User: The target is the YpoC-like domain-containing protein from Bacillus benzoevorans, possibly a single domain of it: MMKEQRITFFLDEWEKVKDELHGRFSKREQNDVPELMKKGIALFYEMIFWCNKGSVEFSREELEQLDLKPINAVERLSFITSRPSNYHSYVQLTELFIELEKIFSKEQIMKKASKP

The starting nanobody, numbered sequentially along the chain: QVQLVESGGGLVQAGGSLRLSCAASGRTYKPYAMGWFRQAQGKEREFVATINLIRGSTYYTNSVKGRFTISRDDATNTVYLQMNSLKPEDTAIYYCAARPDVPFGGELDESEVDYWGQGTQVTVSS

Modelled complex:
Amino acid sequence: MMKEQRITFFLDEWEKVKDELHGRFSKREQNDVPELMKKGIALFYEMIFWCNKGSVEFSREELEQLDLKPINAVERLSFITSRPSNYHSYVQLTELFIELEKIFSKEQIMKKASKP
Amino acid sequence: QVQLVESGGGLVQAGGSLRLSCAASGRTYKPYAMGWFRQAQGKEREFVATINLIRGSTYYTNSVKGRFTISRDDATNTVYLQMNSLKPEDTAIYYCAARPDVPFGGELDESEVDYWGQGTQVTVSS
Repeated sequence: MMKEQRITFFLDEWEKVKDELHGRFSKREQNDVPELMKKGIALFYEMIFWCNKGSVEFSREELEQLDLKPINAVERLSFITSRPSNYHSYVQLTELFIELEKIFSKEQIMKKASKP
Repeated sequence: QVQLVESGGGLVQAGGSLRLSCAASGRTYKPYAMGWFRQAQGKEREFVATINLIRGSTYYTNSVKGRFTISRDDATNTVYLQMNSLKPEDTAIYYCAARPDVPFGGELDESEVDYWGQGTQVTVSS
């Protein structure tokens, strides 16, 4: 399957999770926030590895070695995973998705420019 | 905090089957990983199988592929290890393992496990 179509899938799934999280924080209803955040974090890991390797499988150490990642992604993800109920974690996760989408879009443009 | 309660071990003849259970308690939401390791007498503990409870993917060590199946009951945070076509070399203490708060995408290394069960003995006689 094309990498671009798979990326759209991850972003569409994230949008659904993001909308639910927004609703929970807006109503100060924290009960589902950890599970929703864990879904969002898992989607981000799958997306970033897909962008870099064309695979959603990864080992613990590989994150640091990826070429296509947001600035300070390792440190930011460590914070987010340790504090899944924190509103700041939700904000950071949202920013990571936006940044990764921009990085992937830039990579696709560079690939098109180099094709015959 | 997570408490892991194992059951289902025992003595079985070669070629037979056994089903292990592990229930996780002490949390209100799903862990990322639950799975099984085993330790034979005189050997290091080794990875057997894991399941990603958030995404549903499963991973197995090569020696058990096609014979062992890990599965789950999401309502109870319980995982099962169905062990078919058992061989004497499957004899070991089987430990339930959990990594509740950190994502994973493959086999778990022993150092990545946060919580262990007490283990259940599986003995396969010839």

All structures and binding effects here are computed predictions, untested by experiment.

The first round changes the nanobody's Ile54 to Phe, Glu107 to Gln and Asp109 to Ser. What happens?

Advisor: The model makes this design more likely to bind. In CDR2, Ile54 lies against the target's helical Lys38 and Lys39, and the broader Phe ring also reaches Glu35. In CDR3, Val102 gains contact with target Arg60. Positions 107 and 109 have no lasting target contact before or after, but their substitutions remove negative charge, so the ring cannot take sole credit. All three enter the parent sequence.

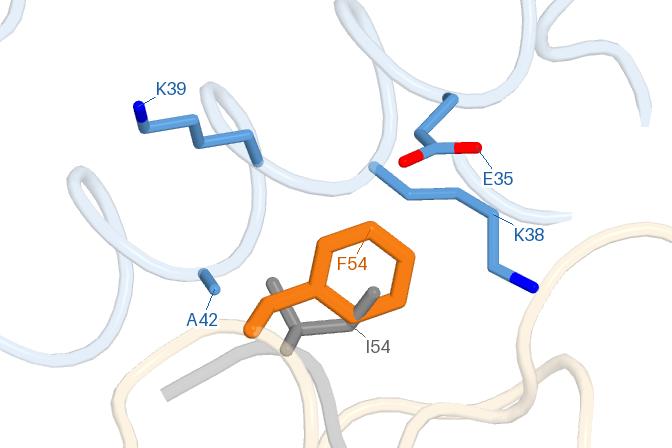
Ile54 to Phe beside target Glu35, Lys38 and Lys39, with the old side chain gray, the new one orange and the target blue. These views use one predicted model apiece and draw its polar contacts as dashes; the text counts only contacts that most of the models share.

User: What about Tyr32 to Trp with Val102 to Gly?

Advisor: Predicted binding becomes far less likely. Tyr32, in CDR1, rests on the target's Lys38 and Ala42 and hydrogen-bonds to the Lys38 backbone, while Val102 touches its Arg60. The variant has no reliable placement, so crowding by Trp and extra flexibility from Gly are only possibilities. Neither is kept.

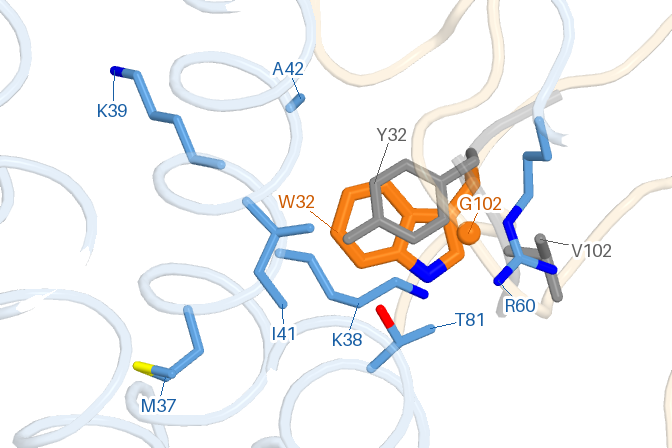
Tyr32 to Trp and Val102 to Gly, overlaid on the parent's pose near target Lys38, Ala42 and Arg60.

User: And Tyr32 to Trp with Phe54 to Leu and Pro103 to Ile?

Advisor: This too is far less likely to bind, by the model. The substitutions alter both aromatics against target Lys38, plus the CDR3 proline against target Tyr45. No dependable pose emerges to show which matters, and the parent stands.

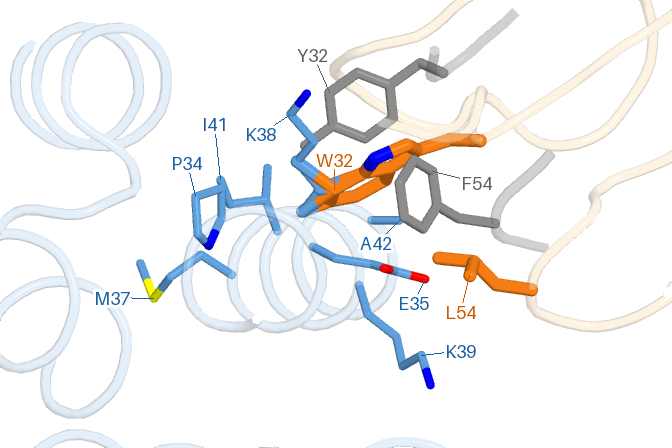
Tyr32 to Trp and Phe54 to Leu around target Glu35, Lys38 and Ala42.

User: Next are Lys30 to Ser and Arg55 to Ile.

Advisor: The modeled chance of binding rises, and both join the parent. Ser30 keeps the backbone hydrogen bond to target Lys38 and adds backbone and side-chain bonds to Glu35. Ile55 gives up arginine's salt bridge with target Glu46 but still covers Ala42, Leu43 and Glu46, a partly nonpolar patch that plausibly suits it.

Elsewhere, the nanobody's Ser57 now hydrogen-bonds to Glu46, and Tyr29 to the target's Asn31 backbone. Tyr32 loses its hydrogen bond, and Arg27 comes near the similarly charged Lys38.

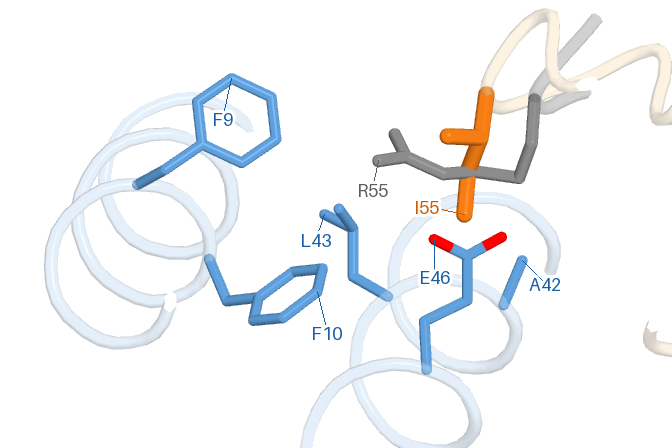
Arg55 to Ile beside target Ala42, Leu43 and Glu46.

User: How do Ser57 to Arg and Tyr59 to Lys fare?

Advisor: Together they make binding more likely in the model. In CDR2, Arg57 replaces serine's hydrogen bond with a salt bridge to target Glu46 and lies against Glu46 and Val56. Lys59 keeps tyrosine's contact with the target's loop residue Glu57 and adds a salt bridge. Pairing with these acids apparently outweighs Arg57's closeness to the target's positive Arg6. Both are carried forward.

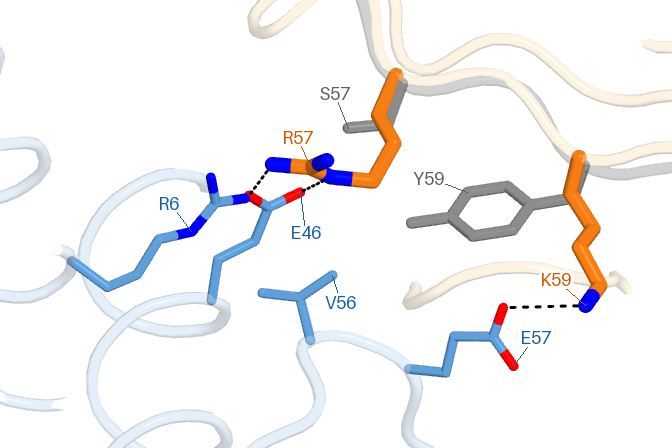
Ser57 to Arg and Tyr59 to Lys with target Arg6, Glu46, Val56 and Glu57.

User: Suppose Arg57 goes to Ser and Pro100 to Trp.

Advisor: The prediction is a design far less likely to bind. Ser57 offers target Glu46 only a hydrogen bond, and Trp100 hardly reaches target Lys38, to which Pro100 makes a backbone hydrogen bond. The nanobody shifts: its Phe104 meets Arg60 and Leu63, while Tyr29 leaves Pro34 and Ser30 loses its backbone bond to Glu35. The new contacts apparently cannot compensate, and the parent stays.

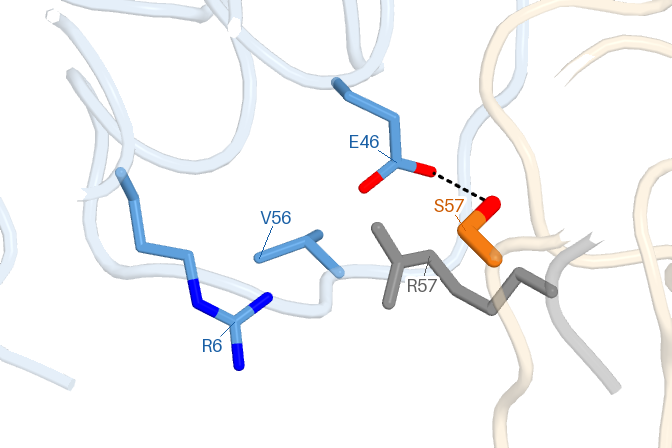
Arg57 to Ser near target Arg6, Glu46 and Val56.

User: What if Pro100 to Trp comes with Leu53 to Trp?

Advisor: Binding is less likely, by the model, so neither is adopted. Position 53 makes no consistent target contact with either residue. Trp100 keeps the backbone bond to target Lys38, but neighboring Asp101 loses its salt bridge to that lysine. Arg57 also stops packing against target Glu46, although Pro103 gains target Ile41. Proline may help hold CDR3 so that Asp101 meets its partner.

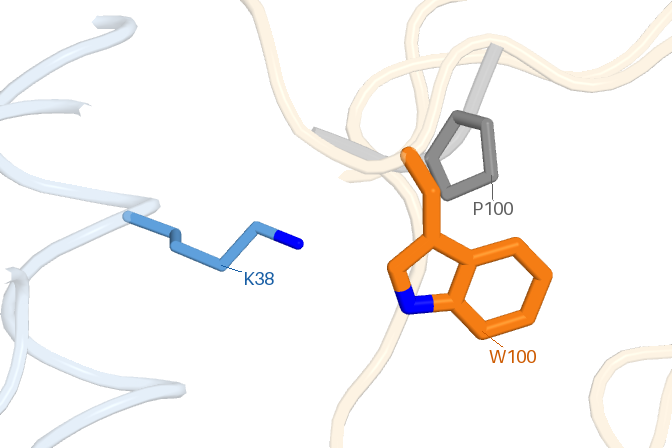
Pro100 to Trp beside target Lys38.

User: Now Tyr32 to Phe, Arg57 to Ile and Phe104 to Tyr?

Advisor: The predicted likelihood of binding falls sharply, leaving the parent in place. Phe32 lacks tyrosine's hydroxyl, Ile57 cannot form a salt bridge with target Glu46, and Tyr104 replaces a residue that only grazes target Phe58. With no trustworthy pose, contacts cannot identify the cause.

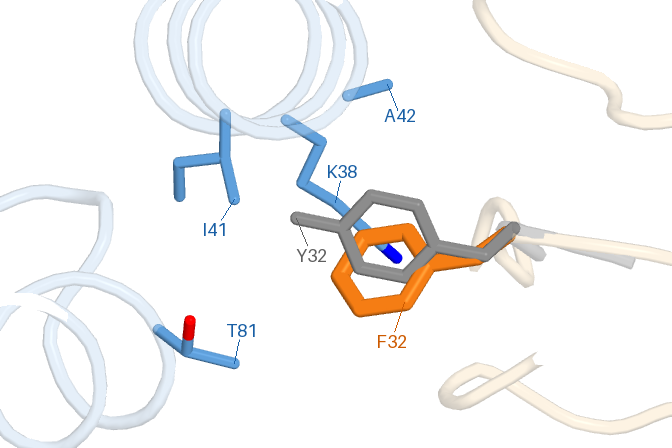
Tyr32 to Phe, overlaid on the parent's pose near target Lys38, Ile41 and Ala42.

User: What do Lys59 to Asn and Gly105 to Leu do?

Advisor: They leave the design far less likely to bind in the model and are discarded. Asn59 loses the salt bridge to target Glu57 and touches Phe58 instead. Gly105 makes a backbone-to-backbone hydrogen bond with that Phe58, whereas Leu105 lies against target Tyr45 and Leu63. The pose moves, bringing Tyr32 and Pro103 onto target Ile41. A side chain at 105 may prevent the two backbones from approaching closely.

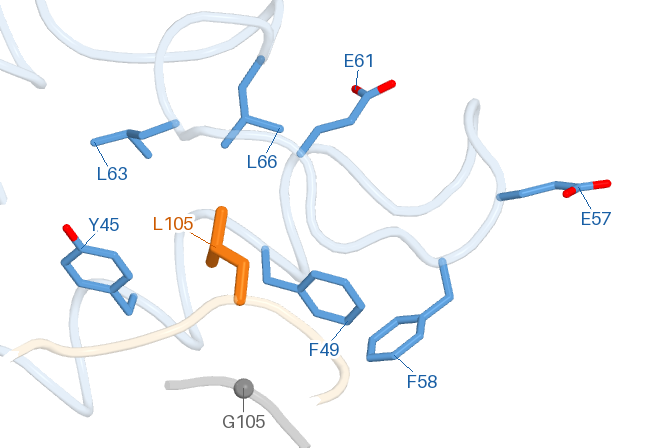
Gly105 to Leu among target Tyr45, Phe58 and Leu63.

User: And Leu53 to Trp with Lys59 to Tyr?

Advisor: The model rates this less likely to bind than the parent, which is retained. Trp53 again has no stable target contact. Tyr59 still lies against target Glu57 but cannot form the salt bridge. That suggests the charge matters, though an indirect effect of Trp53 remains possible.

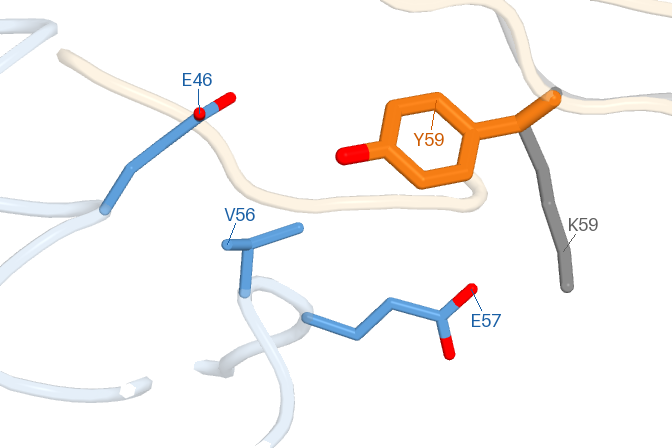
Lys59 to Tyr near target Glu46, Val56 and Glu57.

User: How about Ser30 to Ala and Arg57 to Leu?

Advisor: Modeled binding is much less likely. Ala30 keeps both backbone bonds but loses the side-chain bond to target Glu35. Leu57 touches target Val56 without engaging Glu46, and Ile55 comes away from target Ala42 and Leu43. Both glutamates lose a polar partner, which probably costs more than escaping target Arg6 saves. The parent is unchanged.

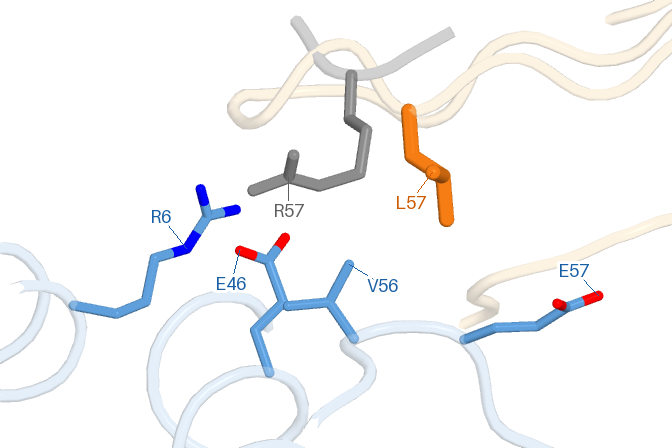
Arg57 to Leu with target Arg6, Glu46 and Val56.

User: What comes of Tyr32 to Trp, Pro103 to Lys and Gly105 to Asp?

Advisor: A design far less likely to bind, according to the model, and it is dropped. It enlarges the ring against target Lys38 and Ala42, and puts charges where the parent meets target Tyr45 and the Phe58 backbone. No convincing pose is found, as in the earlier Trp32 variants, but Trp32 never appears alone.

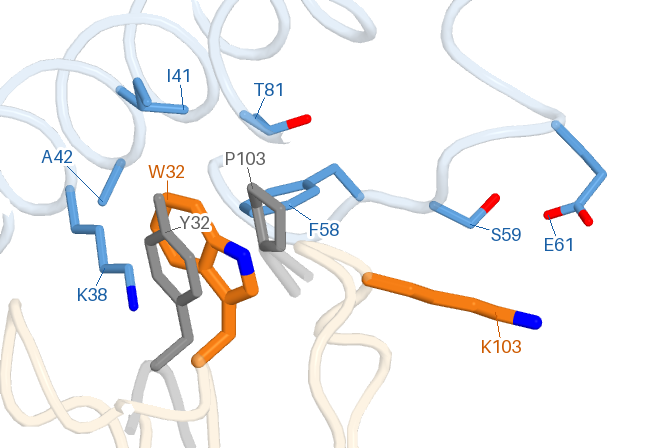
Tyr32 to Trp and Pro103 to Lys near target Lys38, Ala42 and Phe58.

User: Then Tyr29 to Phe with Phe54 to Leu?

Advisor: The chance of binding drops steeply in the prediction, so the parent holds. Tyr29, which rests on target Pro34, loses its hydroxyl, and position 54 loses the ring spanning target Glu35, Lys38 and Lys39. The model cannot place this variant confidently, leaving the size of the loss unexplained.

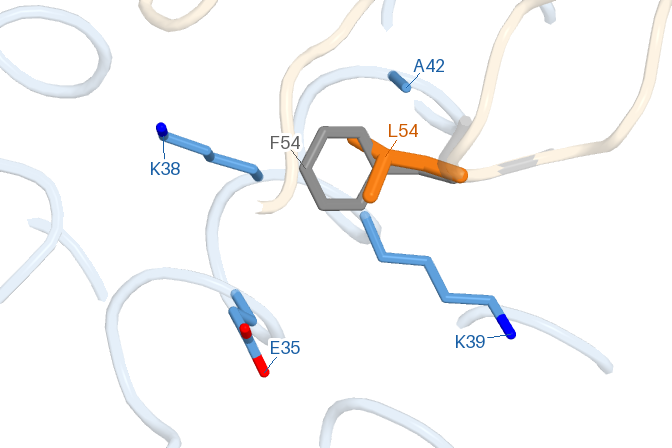
Phe54 to Leu beside target Glu35, Lys38 and Lys39.

User: What about Phe54 to His and Gly105 to Glu?

Advisor: By the model, binding is again far less likely, and both are set aside. Histidine is smaller and more polar than the Phe lying along target Lys38 and Lys39, while glutamate adds bulk and charge at the backbone contact with target Phe58. Either could interfere, but there is no reliable pose to check.

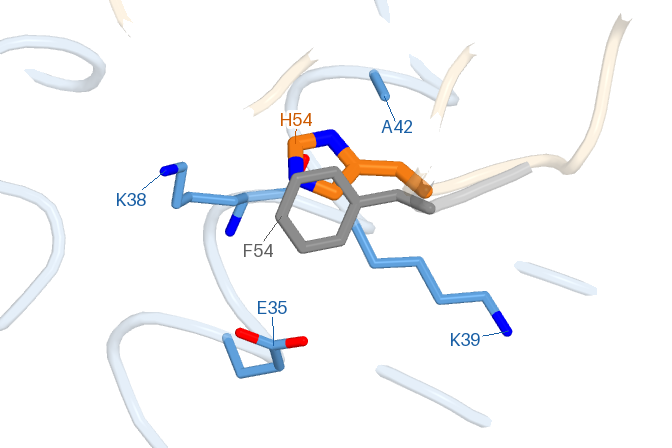
Phe54 to His, overlaid on the parent's pose by target Glu35, Lys38 and Lys39.

User: And Tyr32 to Leu, Arg57 to Met and Gly105 to Glu?

Advisor: This combination is predicted to be much less likely to bind and is not kept. Leu32 removes a ring from target Lys38 and Ala42, Met57 has no charge for target Glu46, and Glu105 could be repelled by the target's Glu57. These are chemical guesses, since the variant's placement is uncertain.

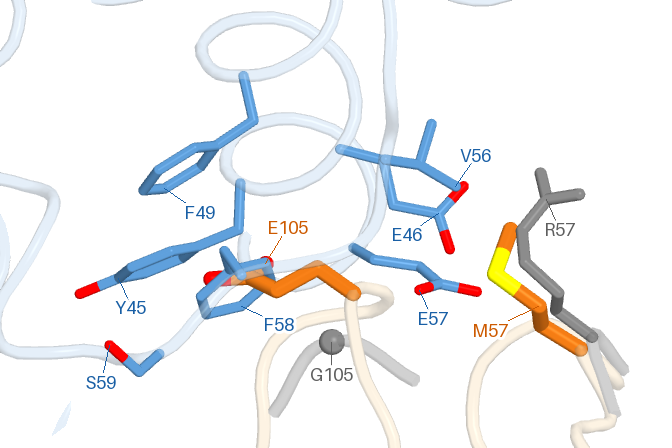
Arg57 to Met and Gly105 to Glu, overlaid on the parent's pose near target Glu46, Glu57 and Phe58.

User: How do Ser30 to Glu and Pro100 to Lys compare with the parent?

Advisor: They make binding far less likely in the model, and the parent remains. Both positions keep their backbone bonds to target Lys38, but Glu30 loses serine's bonds to target Glu35, and Lys59 no longer packs against target Glu57. Repulsion is plausible, since the substitutions put an acid near Glu35 and a base near Lys38.

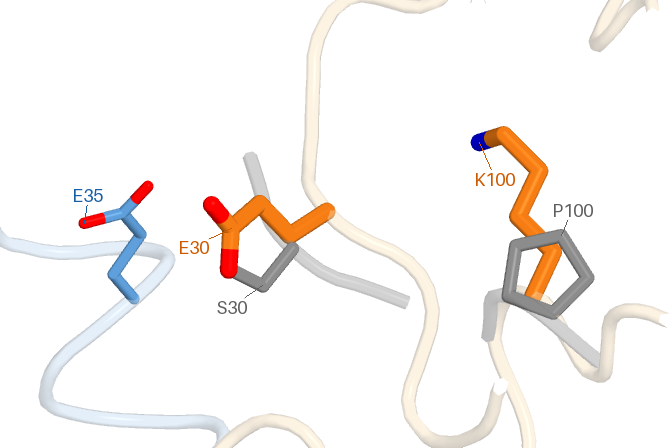
Ser30 to Glu and Pro100 to Lys, with target Glu35.

User: What happens with Tyr29 to Asp, Ser30 to Ala and Tyr32 to Leu?

Advisor: The modeled likelihood of binding falls far below the parent's, so none is kept. Asp29 trades contact with target Pro34 for a salt bridge to Lys38, while Asp101 loses its own bridge to that lysine. Ala30 no longer bonds to target Glu35, and Leu32 touches Lys38 but not Ala42. CDR3 gains contacts with target Tyr45, Ser59 and Thr81, apparently too little to offset these losses.

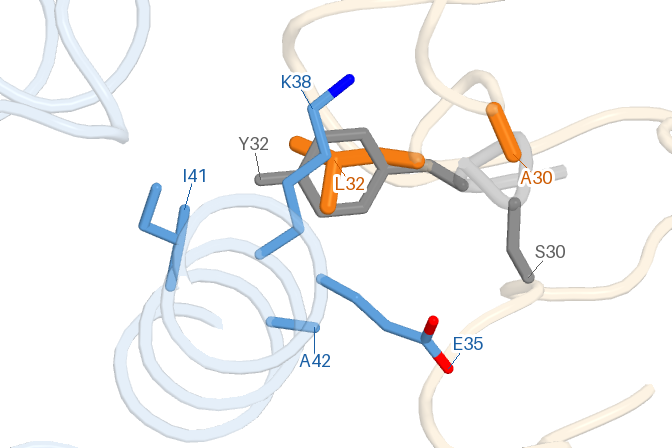
Tyr32 to Leu and Ser30 to Ala near target Glu35, Lys38 and Ala42.

User: Which design is best overall?

Advisor: The parent sequence from the fifth round: QVQLVESGGGLVQAGGSLRLSCAASGRTYSPYAMGWFRQAQGKEREFVATINLFIGRTKYTNSVKGRFTISRDDATNTVYLQMNSLKPEDTAIYYCAARPDVPFGGQLSESEVDYWGQGTQVTVSS

It carries Ser30, Phe54, Ile55, Arg57, Lys59, Gln107 and Ser109. By the model it is far more likely to bind than the starting nanobody, with moderate confidence in its interface.

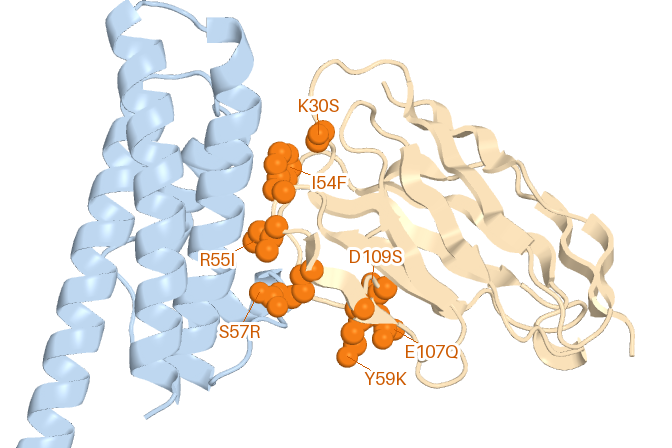
The final complex, with the target pale blue, the nanobody pale orange and side chains that differ from the start as orange spheres.

User: What does this target want from a binder?

Advisor: The predictions favor surrounding the target's Lys38 with the nanobody's aromatic Tyr32 and Phe54, acidic Asp101, and backbone hydrogen bonds from Ser30 and Pro100. Nearby, they favor a small hydrogen-bonding side chain at 30 for target Glu35, Tyr29 against Pro34, and a nonpolar residue at 55 over Ala42 and Leu43. Positive residues at 57 and 59 suit the target's Glu46 and Glu57. In CDR3, Pro103 rests on target Tyr45 and Gly105 pairs with the Phe58 backbone.

They argue against replacing those aromatics or prolines, adding a side chain at 105, neutralizing 57 or 59, or giving up these contacts for extra hydrophobic packing elsewhere. Every round combines substitutions, so each single-position preference remains an inference.